# A nanobody interface with the flagellar assembly protein FliW

The target was the flagellar assembly protein FliW from an unclassified Curtobacterium.

Target sequence: MTTTALTFPTPIAGLSPLRDYTLAPVPDTDGVYALQSVDRPEIRFHILNAATHIPAYQPLPNTDDLDVFVIVTAQRGHDRLHVNLLAPIVVNRTAGTAEQVILPDPDRYPLDVPLTDLIAA

Starting nanobody, numbered sequentially rather than by an antibody scheme: QVQLVESGGGLVQAGDSLRLSCAASGRTLSGLLMGWFRQAPGKERERVASIVLFLGFTDYADSVKGRFTISRDNAKRTLYLQMNTLKPEDTAVYYCAAFESRENQYWGQGTQVTVSS

A model of the two together, with the target as the first chain:
């Protein structure tokens, strides 16, 4: 995957009114990307391609033409990295658009899962 | 492919220190995570320490926190485990592992660590 321009028609939760982002691959990784705001470049975070890293994570129907990503978070007061399985980012590469989808089942799709537990369980 | 080779194991006394090394060879690893795992006889393999490569965040099993330190030297393609204040319950075969993804992983052959009381 190469660097891609993305538009969020609905801003990511907590990041209103930011809608325009770049999605760039992280060097020397597979399926790890930096998502960075065009208008406020200090807003930058990492996301993981779910098909690459968590292939059993299929929370949405009918995603054949879509890429599903999960946000990597560093929590205050914790040394461990986590991922957000509750609110994935869904990318339509053909349209150049993305949206954050908040899933209905936080017990099944936790907000806050240690990355190591997902990858090296 | 990627090959991992552990070294630095041995027989030591309780309270001693050891440093394990894990040398990577072959193609450049597109790695998300590396870690040290251990397996004592009759027990399941457990995660000891891990490091997320692109951000450097570490994670430790509760039983080794404050005694063990994971680190890496990218120039030498080597992962380390510094083991201080060793206890007999640390006796195990220690394995180095690298994860490009959950389903694409590489493991070393293991190195024995034996801690006598």
């Amino acid at each position: 995957m190469t660097t891609t321009a993305l538009t969020f028609p609905t801003p990511i939760a907590g990041l209103s009114p930011l809608r325009d982002y770049t999605l760039a691959p992280v060097p020397d990784t597979d399926g790890v990307y930096a998502l960075q705001s065009v208008d406020r470049p200090e807003i930058r975070f990492h996301i993981l391609n779910a098909a690459t890293h968590i292939p059993a994570y299929q929370p949405l129907p009918n995603t054949d033409d879509l890429d599903v990503f999960v946000i990597v978070t560093a929590q205050r007061g914790h040394d461990r990295l986590h991922v957000n399985l509750l609110a994935p980012i869904v990318v339509n590469r053909t349209a150049g658009t993305a949206e954050q989808v908040i899933l209905p089942d936080p017990d099944r799709y936790p907000l806050d899962v240690p990355l190591t537990d997902l990858i090296a369980a | 492919q990627v090959q991992l080779v552990e070294s630095g194991g041995g027989l030591v006394q309780a309270g001693d220190s050891l440093r394990l090394s894990c040398a990577a060879s072959g193609r450049t690893l597109s790695g998300l995570l590396m870690g040290w795992f251990r397996q004592a006889p009759g027990k399941e393999r457990e995660r000891v320490a891990s490091i997320v490569l692109f951000l450097g965040f570490t994670d430790y099993a509760d039983s080794v926190k404050g005694r063990f330190t994971i680190s890496r030297d990218n120039a030498k393609r080597t992962l380390y485990l510094q083991m201080n204040t060793l206890k007999p319950e640390d006796t195990a075969v220690y394995y180095c592992a690298a994860f490009e993804s959950r389903e694409n992983q590489y493991w070393g052959q293991g190195t024995q660590v034996t801690v006598s009381s």

All structures and binding effects here were model predictions, and experiments might show something different.

## Contacts with target R80 and I119

The first mutant changed D to S at position 59, in CDR2, and was predicted to bind worse than the starting design, which remained the template for further edits. The aspartate had formed a salt bridge with target R80, although it also lay near the like charge of target D117. Serine made a hydrogen bond to the backbone of target D79 instead, while binder R47 and S50 lost contact with target T116. The salt bridge was probably worth more than its neutral replacement.

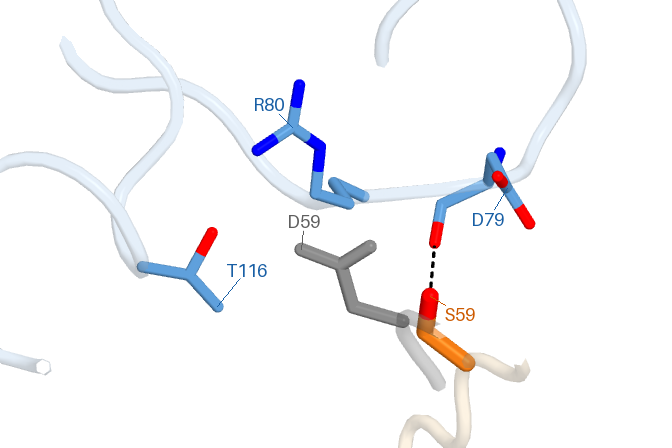
D to S at position 59 beside target D79, R80 and T116, with the old side chain gray, the new one orange and target residues blue. These views use one predicted model apiece and draw its polar contacts as dashes; the text counts only contacts that most of the models share.

Changing F to V at position 99, in CDR3, was predicted to impair binding severely. The ring had rested against target I119 and A120, and the mutant could not be placed reliably on FliW. Valine was probably too short to cover that nonpolar patch.

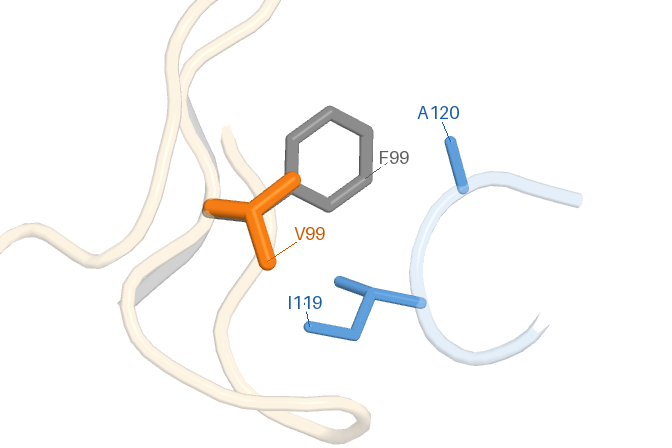
F to V at position 99, with target I119 and A120.

## CDR1 and its neighbouring loops

The next mutant combined L to M at position 32 with L to I at position 55 and was expected to be a much weaker binder. In the template, L32 of CDR1 touched target H53 and I119, and L55 of CDR2 touched target H46 and L81. Both edits preserved hydrophobicity, so shape may have mattered, but no dependable complex emerged and neither edit could be singled out.

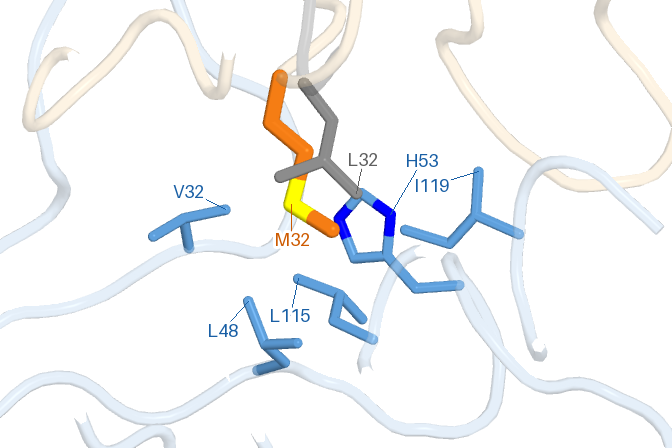
L to M at position 32, with target V32, L48, H53, L115 and I119.

Three edits together, S to D at position 30, L to T at position 32 and S to L at position 101, were expected to reduce affinity sharply. The original residues had met target T29, the H53 and I119 pair, and T52, respectively. The mutant's placement was uncertain. Its new aspartate might have been repelled by target D28 and D30, and threonine offered less nonpolar surface than leucine.

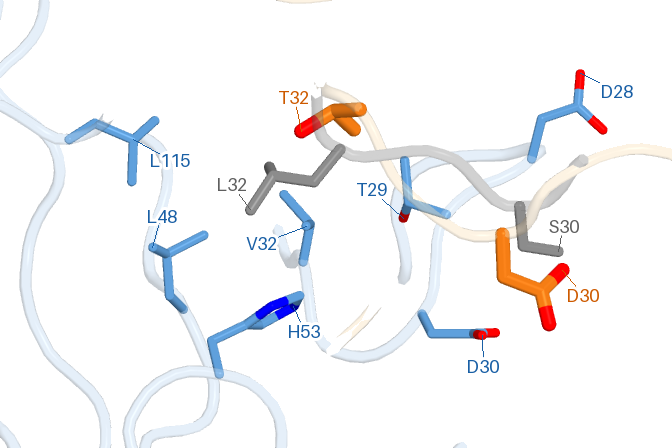
L to T at position 32 and S to D at position 30, laid onto the template's pose, with target D28, T29, D30, V32, L48, H53 and L115.

A mutant with L to F at position 29, L to T at position 33 and S to G at position 101 was predicted to bind far worse. Binder L29 had only grazed target D28, whereas L33 lay against target I119 and S101 against target T52. No clear binding mode remained. A weaker hydrophobic contact at 33 and a looser CDR3 were both possible causes.

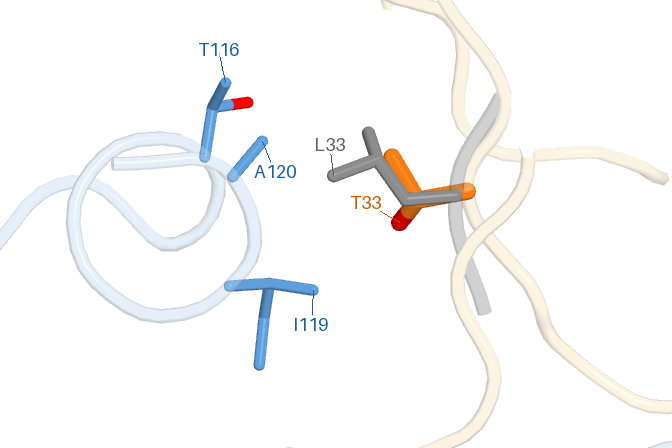
L to T at position 33, laid onto the template's pose, with target T116, I119 and A120.

Combining S to I at position 30, L to V at position 33 and V to I at position 52 was predicted to impair binding greatly. The edits altered the residues facing target T29, I119, and the L81 and L115 pair, respectively. All three introduced side chains branched close to the backbone, but with no trustworthy complex their effects could not be separated.

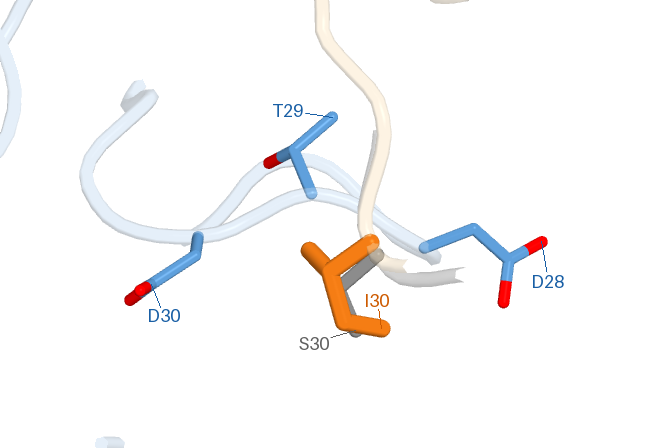
S to I at position 30, with target D28, T29 and D30.

## CDR2 and the surface around target L81

With L to M at position 55 and D to Y at position 59, the nanobody was expected to be a far weaker binder. The pair changed the contact with target H46 and L81 and removed the charge that had paired with target R80. The model found no convincing arrangement for this mutant.

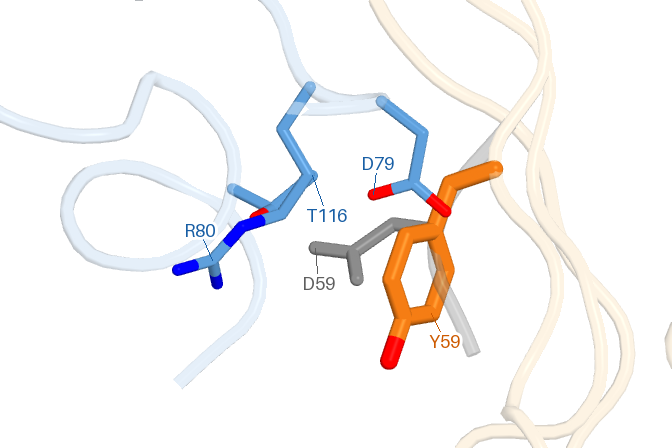
D to Y at position 59, with target D79, R80 and T116.

On its own, V to I at position 52 was expected to reduce affinity greatly. Valine had sat against target L81 and L115, and one extra carbon left the complex poorly defined, suggesting a snug site with little spare room. This edit could have sufficed to explain the earlier triple mutant that contained it.

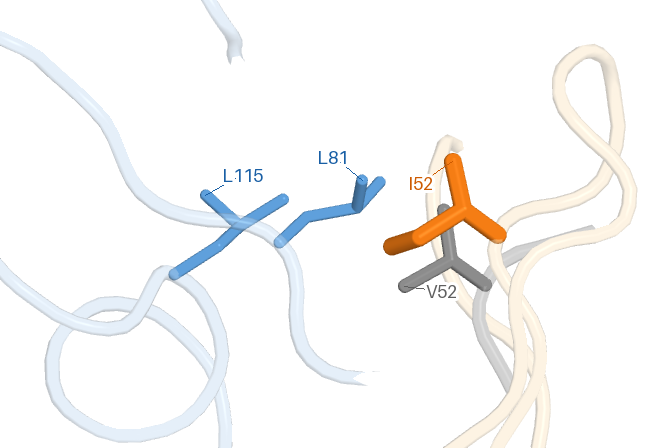
V to I at position 52, with target L81 and L115.

The pairing of L to D at position 33 with F to I at position 54 was predicted to bind much worse. It put a charge where leucine had met target I119 and removed a ring that had touched target V26, V32 and H46. Burying a carboxylate against hydrocarbon is generally costly, though either edit might have caused the loss of a reliable fit.

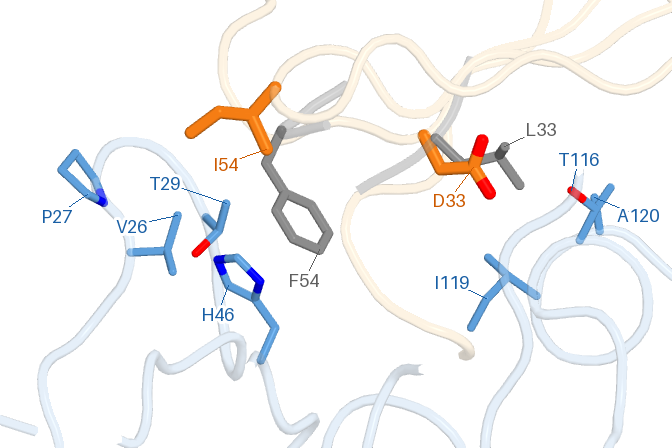
F to I at position 54 and L to D at position 33, laid onto the template's pose, with target V26, P27, T29, H46, T116, I119 and A120.

Tested alone, D to Y at position 59 was predicted to impair binding heavily, and its geometry on the target was uncertain. Like serine, tyrosine could not form the salt bridge with target R80, and its bulk may have added a further penalty. The earlier double mutant therefore said little about methionine at 55.

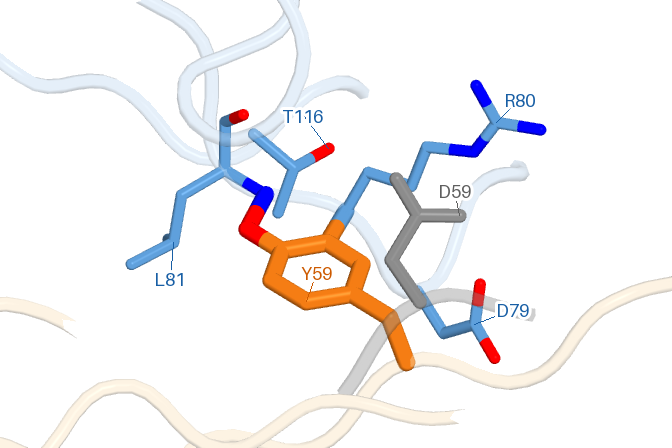
D to Y at position 59, with target D79, R80, L81 and T116.

## The C-terminal helix and nearby strands

A mutant carrying L to I at position 33 and F to T at position 57 was predicted to bind far better, and it became the template. Where leucine had touched only target I119, isoleucine reached L115, T116, I119 and A120, along the C-terminal helix and just beyond it. In CDR2, threonine kept the contact with target L81 but gave up those the ring had made with A74 and D79. Binder L32 and F54 both gained target L48, while losing I119 and V26, respectively. Closer seating against the helix was a plausible explanation, although neither edit was tested alone.

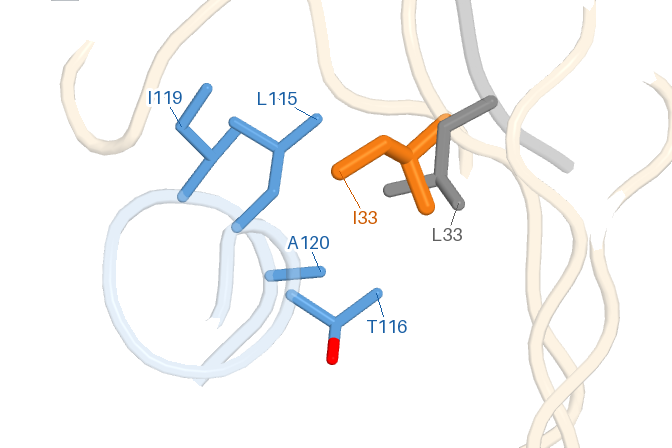
L to I at position 33, with target L115, T116, I119 and A120.

On this template, V to I at position 52 together with S to N at position 101 was expected to give a much weaker binder. Binder S101 had by then settled against target H53 and P55. The mutant had no well-defined position on FliW, and because isoleucine at 52 had already shown this effect alone, asparagine could not be judged.

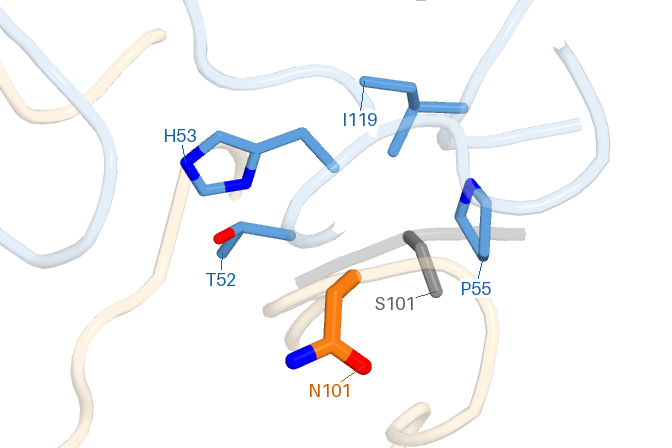
S to N at position 101, laid onto the template's pose, with target T52, H53, P55 and I119.

Changing F to L at position 54 was predicted to impair binding severely. The ring had spanned target V32, H46 and L48, all on strands, and the leucine mutant yielded no credible complex. Together with the earlier isoleucine mutant, this suggested that the site needed a broad, flat side chain as well as hydrophobicity.

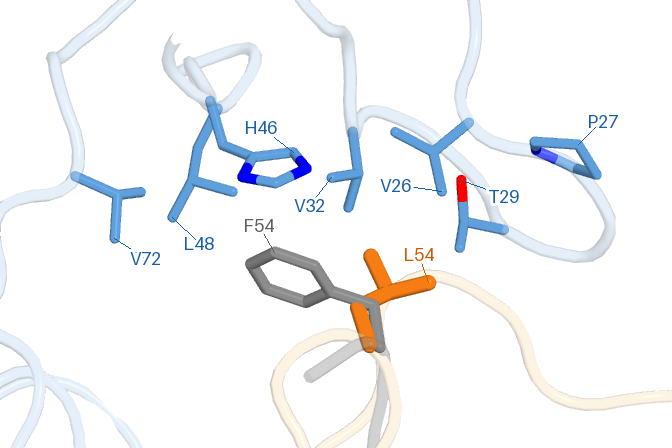
F to L at position 54, laid onto the template's pose, with target V26, P27, T29, V32, H46, L48 and V72.

## The loops facing target D30 and H53

The edit of E to R at position 100, in CDR3, was expected to enhance affinity and was carried into the template. Glutamate had lain close to the like charge of target D30. Arginine formed a salt bridge with that residue and kept the backbone hydrogen bond to target H53. Turning repulsion into attraction probably outweighed the lost side-chain contacts with target T52 and H53.

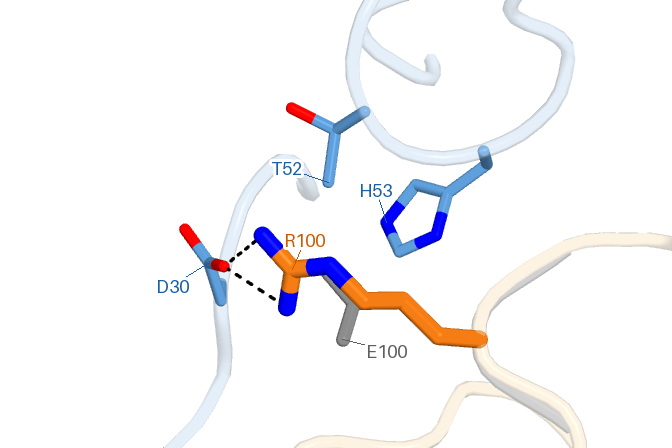
E to R at position 100, with target D30, T52 and H53.

The next mutant, with L to S at position 29, G to L at position 31 and L to S at position 55, was predicted to improve binding, and all three edits joined the template. Binder S29 made a new backbone-to-backbone hydrogen bond with target D30, while position 31 had no lasting target contact before or after. Binder S55 lost target H46 and only brushed L81, but its neighbour F54 gained target V72. Small adjustments of both loops may have produced the gain, which could not be assigned to one edit.

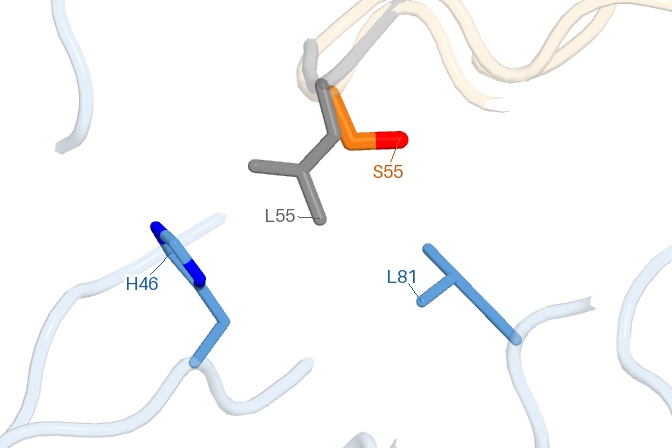
L to S at position 55, with target H46 and L81.

Replacing S with W at position 101 was expected to reduce affinity drastically. Serine had fitted against target H53 and P55, and the mutant could not be positioned with any certainty. The large indole probably lacked room there.

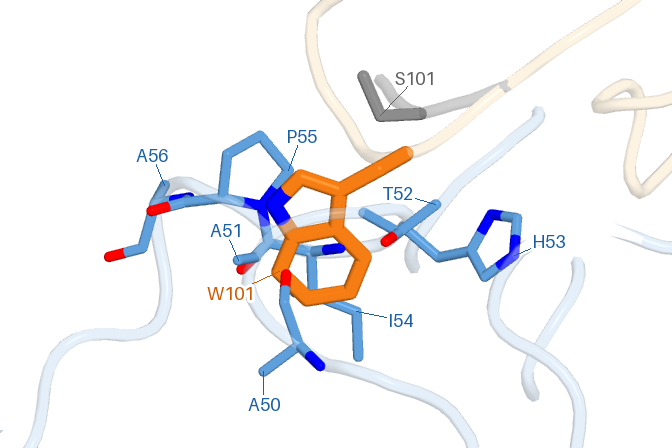
S to W at position 101, laid onto the template's pose, with target A50, A51, T52, H53, I54, P55 and A56.

A mutant combining L to M at position 32, S to H at position 55 and R to L at position 102 was predicted to bind far worse. Methionine kept target L48 and H53 but exchanged L115 for I119, and histidine leaned on target L81. In CDR3, leucine touched target L118, I119 and A121 but could not replace the arginine's hydrogen bonds to the backbone of target D117 and L118. Binder R100 also lost its salt bridge, and framework R47 lost its hold on target T116. The new nonpolar contacts apparently did not compensate for these polar losses.

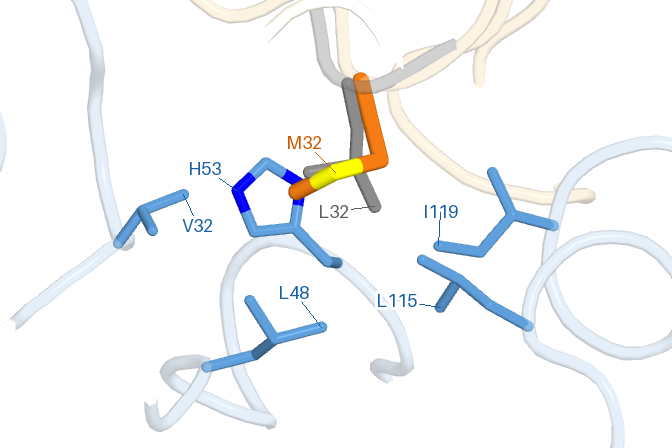
L to M at position 32, with target V32, L48, H53, L115 and I119.

## What FliW asked of a binder

The best design was the template carrying S29, L31, I33, S55, T57 and R100. It had a confidently modelled interface and was predicted to bind far better than the starting nanobody.

Final sequence: QVQLVESGGGLVQAGDSLRLSCAASGRTSSLLIMGWFRQAPGKERERVASIVLFSGTTDYADSVKGRFTISRDNAKRTLYLQMNTLKPEDTAVYYCAAFRSRENQYWGQGTQVTVSS

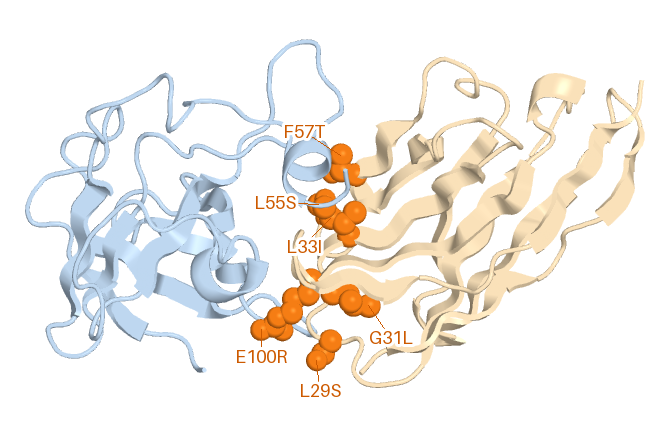
The whole final complex, with the target pale blue, the binder pale orange and side chains that differ from the start as orange spheres.

The predictions favored closely fitted nonpolar side chains on the binder: F99 against target I119 and A120, V52 against target L81 and L115, and F54 across target V32, H46, L48 and V72. With evidence only from combined edits, they also favored I33 along the C-terminal helix, L32 beside target L48, H53 and L115, and small polar residues at binder positions 29, 55 and 57.

Around this core they favored complementary charges, with an acid at binder position 59 for target R80 and an arginine at 100 for target D30. The best design also retained R47, paired with target D117, and R102, hydrogen-bonded to the backbone of the target helix. The changes to avoid, by these predictions, were replacing the rings at binder positions 54 and 99 with smaller aliphatic groups, adding bulk at 52 or a large ring at 101, removing the charge at 59, and placing an acid at 100.